User: I have a nanobody and its target, a DUF3783 domain-containing protein from Robinsoniella. I'd like to go through the mutations one at a time.
Target sequence: MKSSTCVLLYGLKDTPKGEKVKAVLKKMGIEAKDIPLEEYYQPIGLLAGIPGFQKEERKYTGGGFPDEMMVMHLNSSQVDALLARFRQEGVERIDLKAIITEFNRSWNSLQLYLELHKEHETMTRRNP
Starting nanobody sequence: QVQLQESGGGLVQAGGSLRLSCAVSGSVSSIRGVGWYRQAPGKQREFVASITSGGGIHYRDSVKGRFTISRDNAKNTVYLQMNSLKPEDTAVYYCNAIENLFRLSEGNDDYWGQGTQVTVSS

Backbone model:
């Protein structure tokens, strides 16, 4: 059953890079979802199709993120395979990447972005 | 190497309040997030609230506005203030600490306490 895997994409819709990303995901049988701004208040678990989440009635009306982000409902080996495939097919690096976990699946996209961006900045300073 | 001890559970009437504590000891500097989960008999464990080392806070929708998560870094303790309690809040509450928010780093480090019972009578 492939219905339990997907990748949520931010800031990649209607871009050449986003089309390459989606082409790779399609070849691997992984559903790709470009997340529209109005859905940014939804739990990321809900966006990924994980059961047990209530839909948030509020619609986000702010701006998008200044960075691309890729949020993966995949296990670790699938993520490794995906990233290797991106390298093989010349897909440019996406810096902000996260696996959906039990801890973070209840966060919305705004909350996830803030935490992931902070972690990425910390890692960049340690490994300049 | 991280230990979690929950306390503060008990029996309370509907509409009442309780404050749960999760004391974190051991290698506490490695912890990136602490969460509260609950499990009623015969049901799956469900998320309640979380707080990250960066200060991010999130709640399950059914408790938002009634529960508040907070942290005292001097005591290495995370609190869950539970107000306006309802019988459906009855469960064993567990504290969870994790070292990896996004699982793209090494370390498979979920730590759990033994739980504290919360019973809300009607």
């Amino acid at each position: 059953m492939k219905s339990s895997t997907c990748v949520l994409l931010y800031g990649l819709k209607d871009t050449p890079k986003g089309e390459k990303v989606k082409a790779v995901l399609k070849k691997m049988g992984i559903e790709a979802k470009d997340i529209p701004l109005e859905e940014y208040y939804q739990p990321i678990g809900l966006l990924a199709g994980i059961p047990g989440f209530q839909k948030e009635e509020r619609k986000y009306t702010g701006g998008g993120f200044p960075d691309e982000m890729m949020v993966m409902h995949l296990n670790s080996s699938q993520v490794d395979a995906l990233l290797a495939r991106f390298r093989q097919e010349g897909v440019e690096r996406i810096d902000l990447k996260a696996i959906i976990t039990e801890f973070n699946r209840s966060w919305n996209s705004l909350q996830l972005y803030l935490e992931l961006h902070k972690e990425h900045e910390t890692m960049t300073r340690r490994n300049p | 190497q991280v230990q979690l001890q929950e306390s503060g559970g008990g029996l309370v009437q509907a509409g009442g309040s309780l404050r749960l504590s999760c004391a974190v000891s051991g290698s506490v500097s490695s912890i990136r997030g602490v969460g509260w989960y609950r499990q009623a008999p015969g049901k799956q464990r469900e998320f309640v609230a979380s707080i990250t080392s960066g200060g991010g806070i999130h709640y399950r929708d059914s408790v938002k506005g009634r529960f508040t998560i907070s942290r005292d870094n001097a005591k290495n303790t995370v609190y869950l203030q539970m107000n306006s309690l309802k019988p459906e809040d009855t469960a064993v509450y567990y504290c969870n600490a994790i070292e990896n928010l996004f699982r793209l780093s090494e370390g498979n480090d979920d730590y759990w306490g033994q739980g504290t019972q919360v019973t809300v009578s009607s």
Where does the binder sit?

Expert: No binding has been measured here; structures and outcomes alike are computed. Numbering is sequential along each chain. In the model, the nanobody covers a target patch built around the aromatic residues Phe103 and Trp107, with acidic Glu102, Glu115 and Glu119 nearby and a strand at Lys97 to Ile99. From the binder's CDR2, Ser50 touches Phe103, Thr52 hydrogen-bonds to Glu115, and His58 hydrogen-bonds to Gln111. From its CDR3, Ile98 and Leu101 cover Phe103, while Phe102 lies among Ala98, Trp107, Leu112 and Leu116. Framework Arg45 forms a salt bridge with Glu102. This starting design is the first parent.

User: Is it true, as my colleague thinks, that the Ile98 to Phe variant of the binder binds the target more poorly than the parent?

Expert: Yes, your colleague is right, as far as the prediction goes: this mutant is expected to bind less well. In the parent, Ile98 in CDR3 packs against the target's Phe103. With Phe there, the model settles on no reliable pose, so the new contacts can't be read. The larger, flat ring may simply fit this spot less well. Ile98 stays.

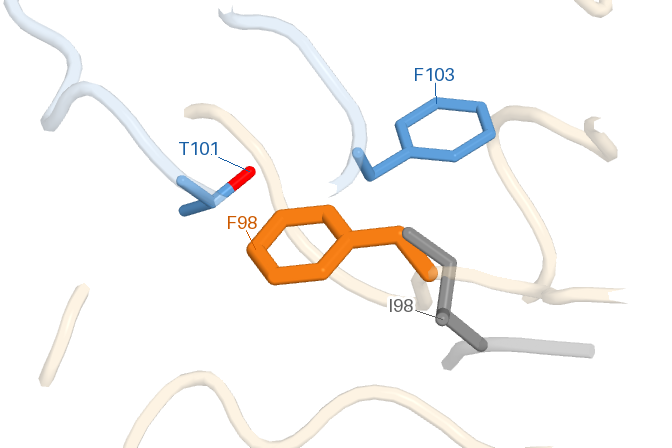
Binder mutation Ile98 to Phe, old side chain gray and new one orange, with target residues Thr101 and Phe103 in blue. Only one of the repeated predictions is pictured each time, with dashes for its possible hydrogen bonds; the discussion ignores those that don't recur across predictions.

User: Can you please tell me, is the Gly33 to Ile mutant better, worse, or the same as the parent for binding the target?

Expert: Worse, and by a large margin in the prediction. Gly33 sits in CDR1, where it only grazes the target's Phe103. The Ile mutant yields no pose worth trusting. One inference is that this spot depends on glycine having no side chain, and Ile adds a bulky one. The parent is unchanged.

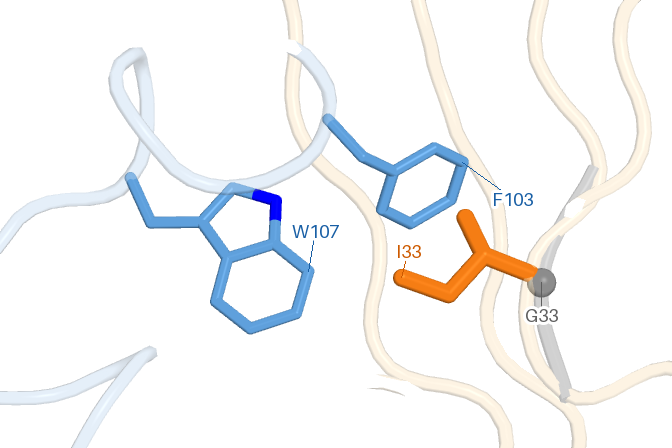
Binder mutation Gly33 to Ile, laid onto the earlier design's pose, near target residues Phe103 and Trp107.

User: Does Leu101 to Tyr bring about stronger binding than that of the parent?

Expert: No, predicted binding weakens. Leu101, in CDR3, packs on the target's Phe103 and Trp107, and its backbone hydrogen-bonds to Asn104. The model gives no dependable position for Tyr, so those contacts can't be assumed to survive. Tyr is bigger and carries a polar hydroxyl, which may suit this greasy contact poorly. Leu101 is kept.

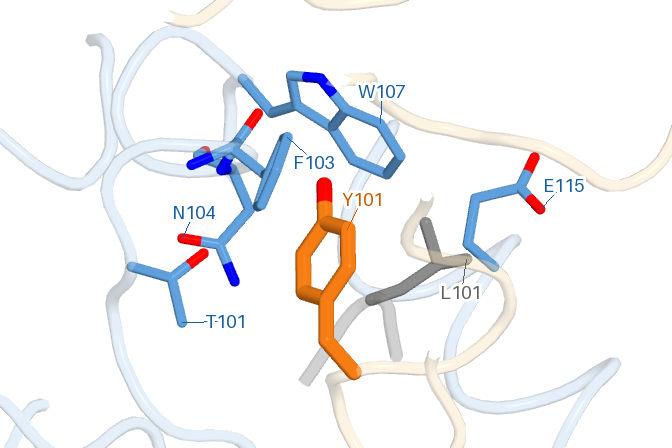
Binder mutation Leu101 to Tyr, with target residues Thr101, Phe103, Asn104, Trp107 and Glu115.

User: Briefly: Gly56 to Leu and binding?

Expert: Improves it, according to the prediction. Gly56 is in CDR2 and reaches the target only through a backbone hydrogen bond to Glu115. In the mutant that bond is no longer seen, but the Leu side chain packs against Trp107, Gln111 and Glu115. The likely gain is nonpolar surface laid against Trp107, where glycine has none to offer. This mutant becomes the new parent.

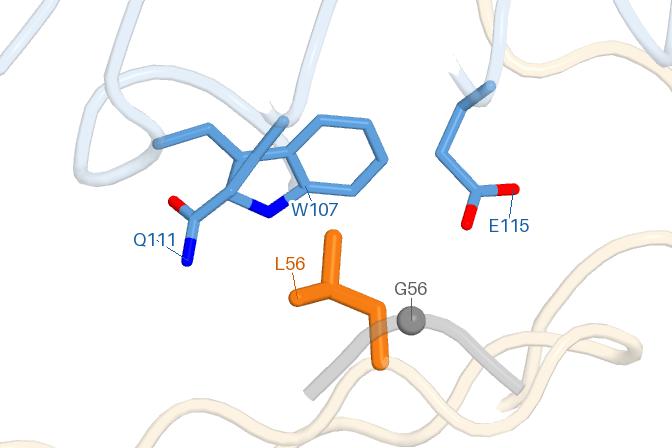
Binder mutation Gly56 to Leu, with target residues Trp107, Gln111 and Glu115.

User: hey, Leu101 to Ile on that new parent: good idea or bad idea for binding?

Expert: Bad idea; binding is predicted to drop. In this parent, the backbone of Leu101 hydrogen-bonds to the target's Asn104 and Glu119, while its side chain packs on Trp107 and Glu115. The Ile mutant has no pose firm enough to compare. Since Ile is just as greasy as Leu and the same size, the difference probably lies in shape: Ile branches closer to the backbone. Leu101 remains.

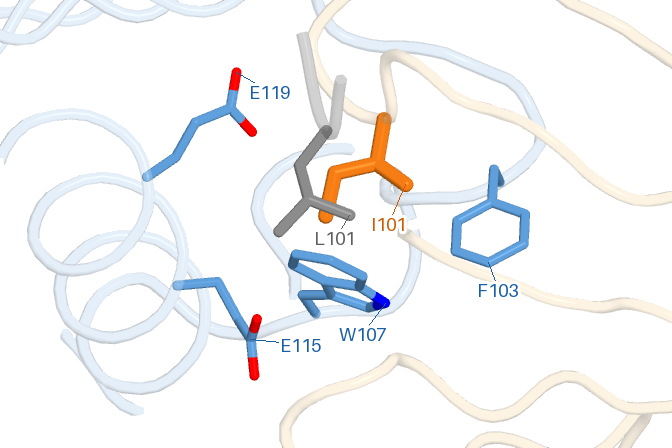
Binder mutation Leu101 to Ile, with target residues Phe103, Trp107, Glu115 and Glu119.

User: My colleague also suspects that the Phe102 to Leu variant binds the target more poorly than the parent. Is that true?

Expert: Yes, the prediction agrees: binding is weaker. Phe102, also in CDR3, packs on the target's Lys97, Ala98, Leu116 and Glu119. Leu102 still touches Trp107, Leu112, Glu115 and Leu116, and its backbone pairs with that of Ile99. Elsewhere, the binder's Tyr37 gains a hydrogen bond to the backbone of Phe103, and Arg103 packs on Glu119 and Met123. The contact list alone therefore doesn't explain the loss; the smaller, non-aromatic side chain may fill the site less well. Phe102 stays in the parent.

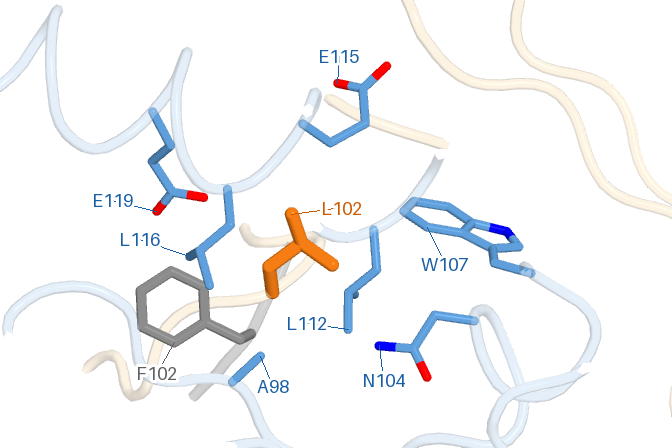
Binder mutation Phe102 to Leu, with target residues Ala98, Asn104, Trp107, Leu112, Glu115, Leu116 and Glu119.

User: And Asn100 to Ser: better, worse, or the same as the parent?

Expert: Better, and far better in the prediction. Asn100 in CDR3 comes only lightly near the target's Glu119, whereas Ser100 hydrogen-bonds to it. The neighbors shift too: the backbone of Leu101 now pairs with that of Ile99, its side chain reaches Leu116, and Phe102 trades Leu116 for Met72. A small polar side chain seems to suit this place beside an acid, though the neighbors' changes may contribute as well. The Ser100 mutant is the new parent.

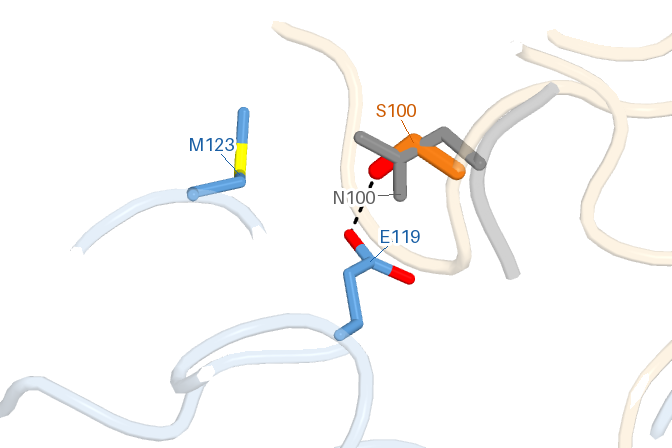
Binder mutation Asn100 to Ser, with target residues Glu119 and Met123.

User: Does Leu104 to Glu bring about stronger binding than that of the parent?

Expert: No, binding is predicted to be much weaker. At the far end of CDR3, Leu104 makes only slight contact with the target's Val79 and Asp80. Glu104 forms a salt bridge with Lys97, which looks attractive by itself, so the contacts don't account for the result. One possible cost is placing a negative charge in a neighborhood that includes Asp80. Leu104 is retained.

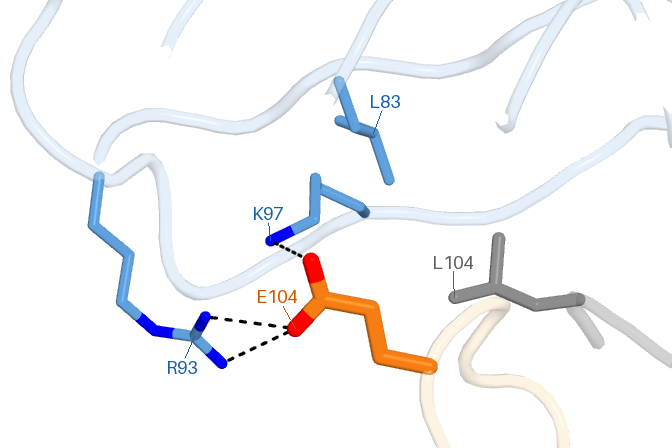
Binder mutation Leu104 to Glu, with the old binder laid onto the new pose, near target residues Leu83, Arg93 and Lys97.

User: Briefly: Gly35 to Tyr and binding?

Expert: Impairs it, severely, in the prediction. Gly35 is in CDR1 and, like Gly33, barely meets the target's Phe103. With Tyr, no trustworthy pose emerges. Going from no side chain to a large aromatic one probably asks for more room than there is. The parent keeps Gly35.

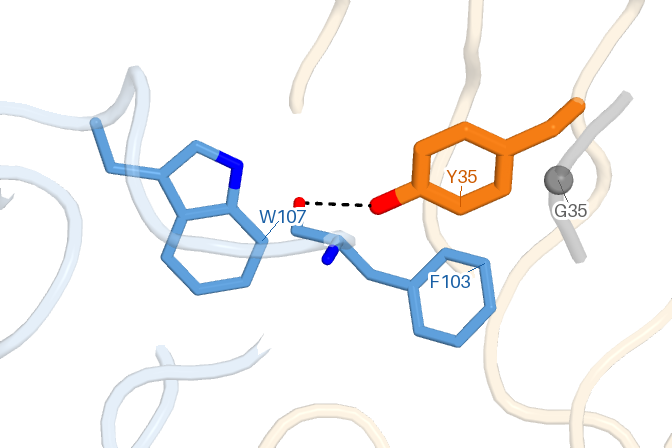
Binder mutation Gly35 to Tyr, with target residues Phe103 and Trp107.

User: hey, His58 to Tyr: good idea or bad idea for binding?

Expert: Bad idea; predicted binding falls sharply. In the parent, His58 in CDR2 hydrogen-bonds to the target's Ser106 and Gln111 and packs on Ser106 and Trp107. The Tyr mutant can't be placed with confidence. Tyr is aromatic and can hydrogen-bond too, but it is larger, and may not reproduce the same set of contacts. His58 stays.

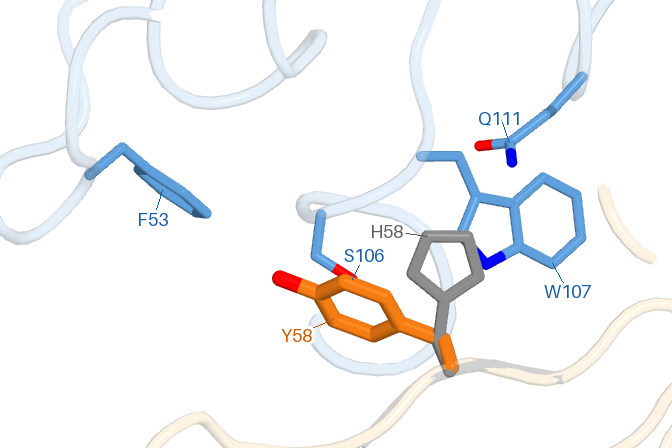
Binder mutation His58 to Tyr, laid onto the earlier design's pose, near target residues Phe53, Ser106, Trp107 and Gln111.

User: Back to position 101. Is my colleague right that the Leu101 to Phe mutant binds more poorly than the parent?

Expert: Yes, it is predicted to bind less well. Here the new pose can be read. Phe101 keeps the backbone pairing with Ile99, the backbone hydrogen bond to Glu119, and packing on Trp107 and Glu115. It gains Phe103 but loses Leu116. That is nearly an even trade, so the contacts explain little; the bulkier ring may just fit less snugly than Leu. The parent is unchanged.

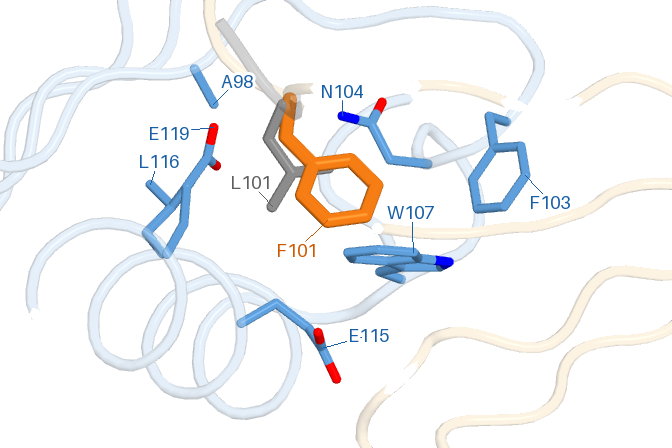
Binder mutation Leu101 to Phe, with target residues Ala98, Phe103, Asn104, Trp107, Glu115, Leu116 and Glu119.

User: What about Gly33 to Ser: better, worse, or the same as the parent?

Expert: Worse, again by a wide margin in the prediction. Gly33 still only brushes the target's Phe103, and the Ser mutant gives no pose to rely on. Ser is among the smallest side chains, so the trouble here may not be bulk alone: the position seems to favor having no side chain at all. Gly33 is kept.

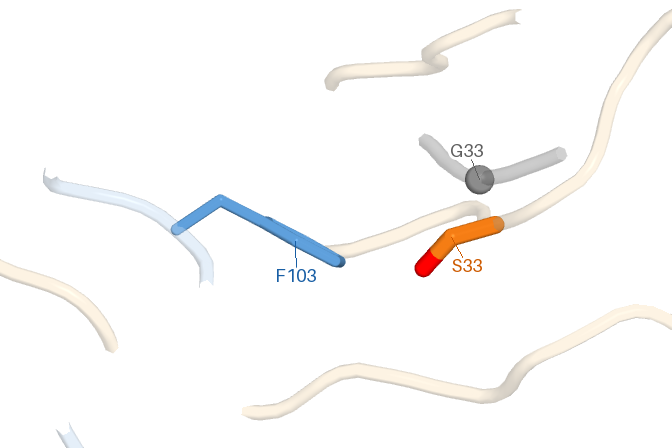
Binder mutation Gly33 to Ser, with target residue Phe103.

User: Does Ser100 to Lys bring about stronger binding than that of the parent? It would put a positive charge near Glu119.

Expert: No, predicted binding weakens greatly. Ser100's hydrogen bond to the target's Glu119 disappears, and Lys100 only skims that residue, with no salt bridge in the model. Around it, Leu101 loses its backbone pairing with Ile99 and its contact with Leu116, picking up Phe103; Phe102 leaves Met72 for Ala98 and Trp107. Opposite charge nearby isn't enough here, perhaps because the long Lys side chain doesn't fit where Ser does. Ser100 remains.

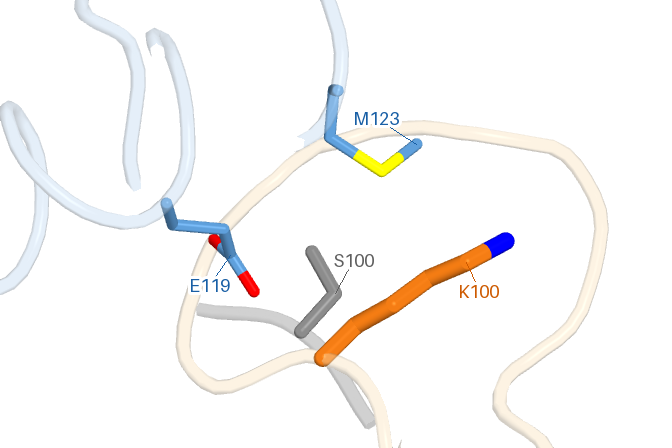
Binder mutation Ser100 to Lys, with target residues Glu119 and Met123.

User: Briefly: Arg32 to Lys and binding?

Expert: Impairs it, strongly, by the prediction. Arg32 in CDR1 packs on the target's Thr122; Lys32 holds no steady contact. The whole pose shifts, and Tyr37 loses Glu102, Thr52 its hydrogen bond to Glu115, and His58 the one to Ser106. Leu101 and Phe102 gain a few contacts in exchange. Both side chains are positive, so charge alone doesn't explain this; Arg's larger, flatter end group may hold the surface better. Arg32 stays in the parent.

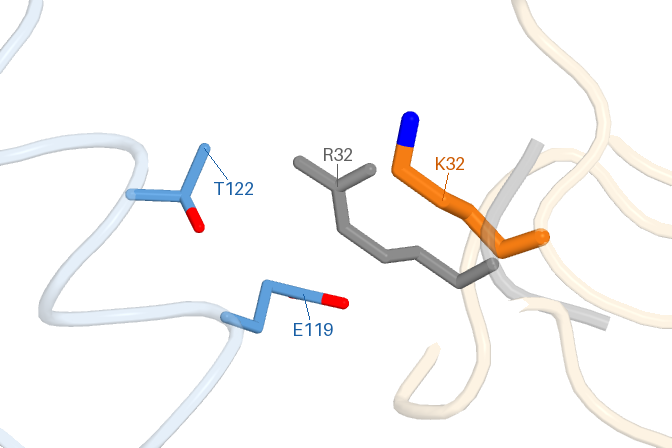
Binder mutation Arg32 to Lys, with target residues Glu119 and Thr122.

User: hey, Leu104 to Lys: good idea or bad idea for binding?

Expert: Good idea; affinity is predicted to rise. Lys104 itself has no steady contact with the target, giving up Leu104's faint touch on Val79 and Asp80. Its neighbor Arg103, however, gains a salt bridge with Asp80. A positive charge plausibly suits this acidic corner better than a greasy or negative side chain, though the benefit is indirect. This mutant becomes the parent.

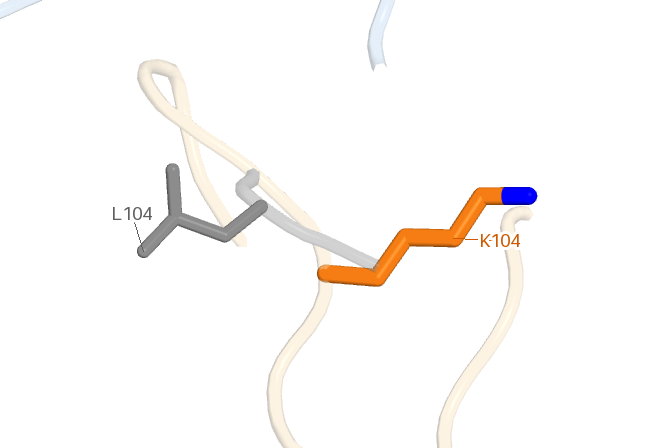
Binder mutation Leu104 to Lys, with the old binder laid onto the new pose and no target residue close enough to be drawn.

User: So which design comes out best overall?

Expert: That last one. It carries Gly56 to Leu, Asn100 to Ser and Leu104 to Lys, and is predicted to bind far better than the starting design.
Final nanobody sequence: QVQLQESGGGLVQAGGSLRLSCAVSGSVSSIRGVGWYRQAPGKQREFVASITSGGLIHYRDSVKGRFTISRDNAKNTVYLQMNSLKPEDTAVYYCNAIESLFRKSEGNDDYWGQGTQVTVSS

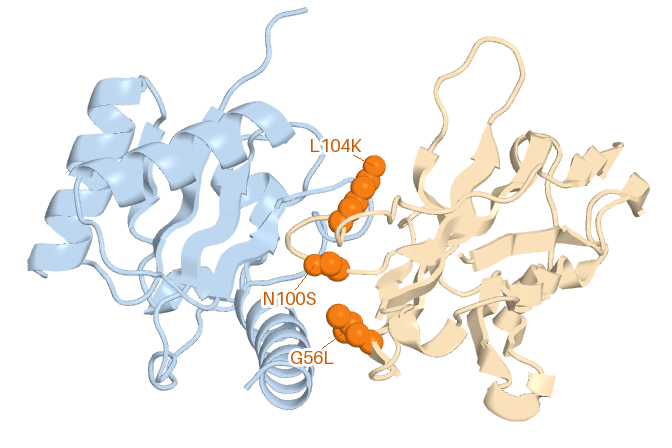
The whole final complex, target pale blue and binder pale orange, with the mutated side chains Leu56, Ser100 and Lys104 as orange spheres.

User: What does this target want from a binder, then?

Expert: The predictions favor a nonpolar CDR3 core. Leu101 covers the target's Trp107 and Leu116, and Tyr, Ile and Phe all do worse there. Phe102 reaches Met72, Val79, Lys97 and Ile99, and is preferred to Leu. Ile98, against Phe103, is preferred to Phe.

In CDR2, a nonpolar side chain at position 56 helps cover Trp107, and His58 is worth keeping for its hydrogen bonds to Ser106 and Gln111.

Near the acidic residues, the details matter. Position 100 favors small, polar Ser beside Glu119, over both Asn and Lys. Position 32 favors Arg, which forms a salt bridge with Glu119 in the final model, over Lys. At 104, Lys is preferred to Leu and Glu is strongly disfavored, perhaps because Asp80 is close by.

What to avoid: any side chain tried at Gly33, Tyr at Gly35, and the assumption that one attractive new contact means better binding. Glu104 gains a salt bridge and is still predicted to be far worse.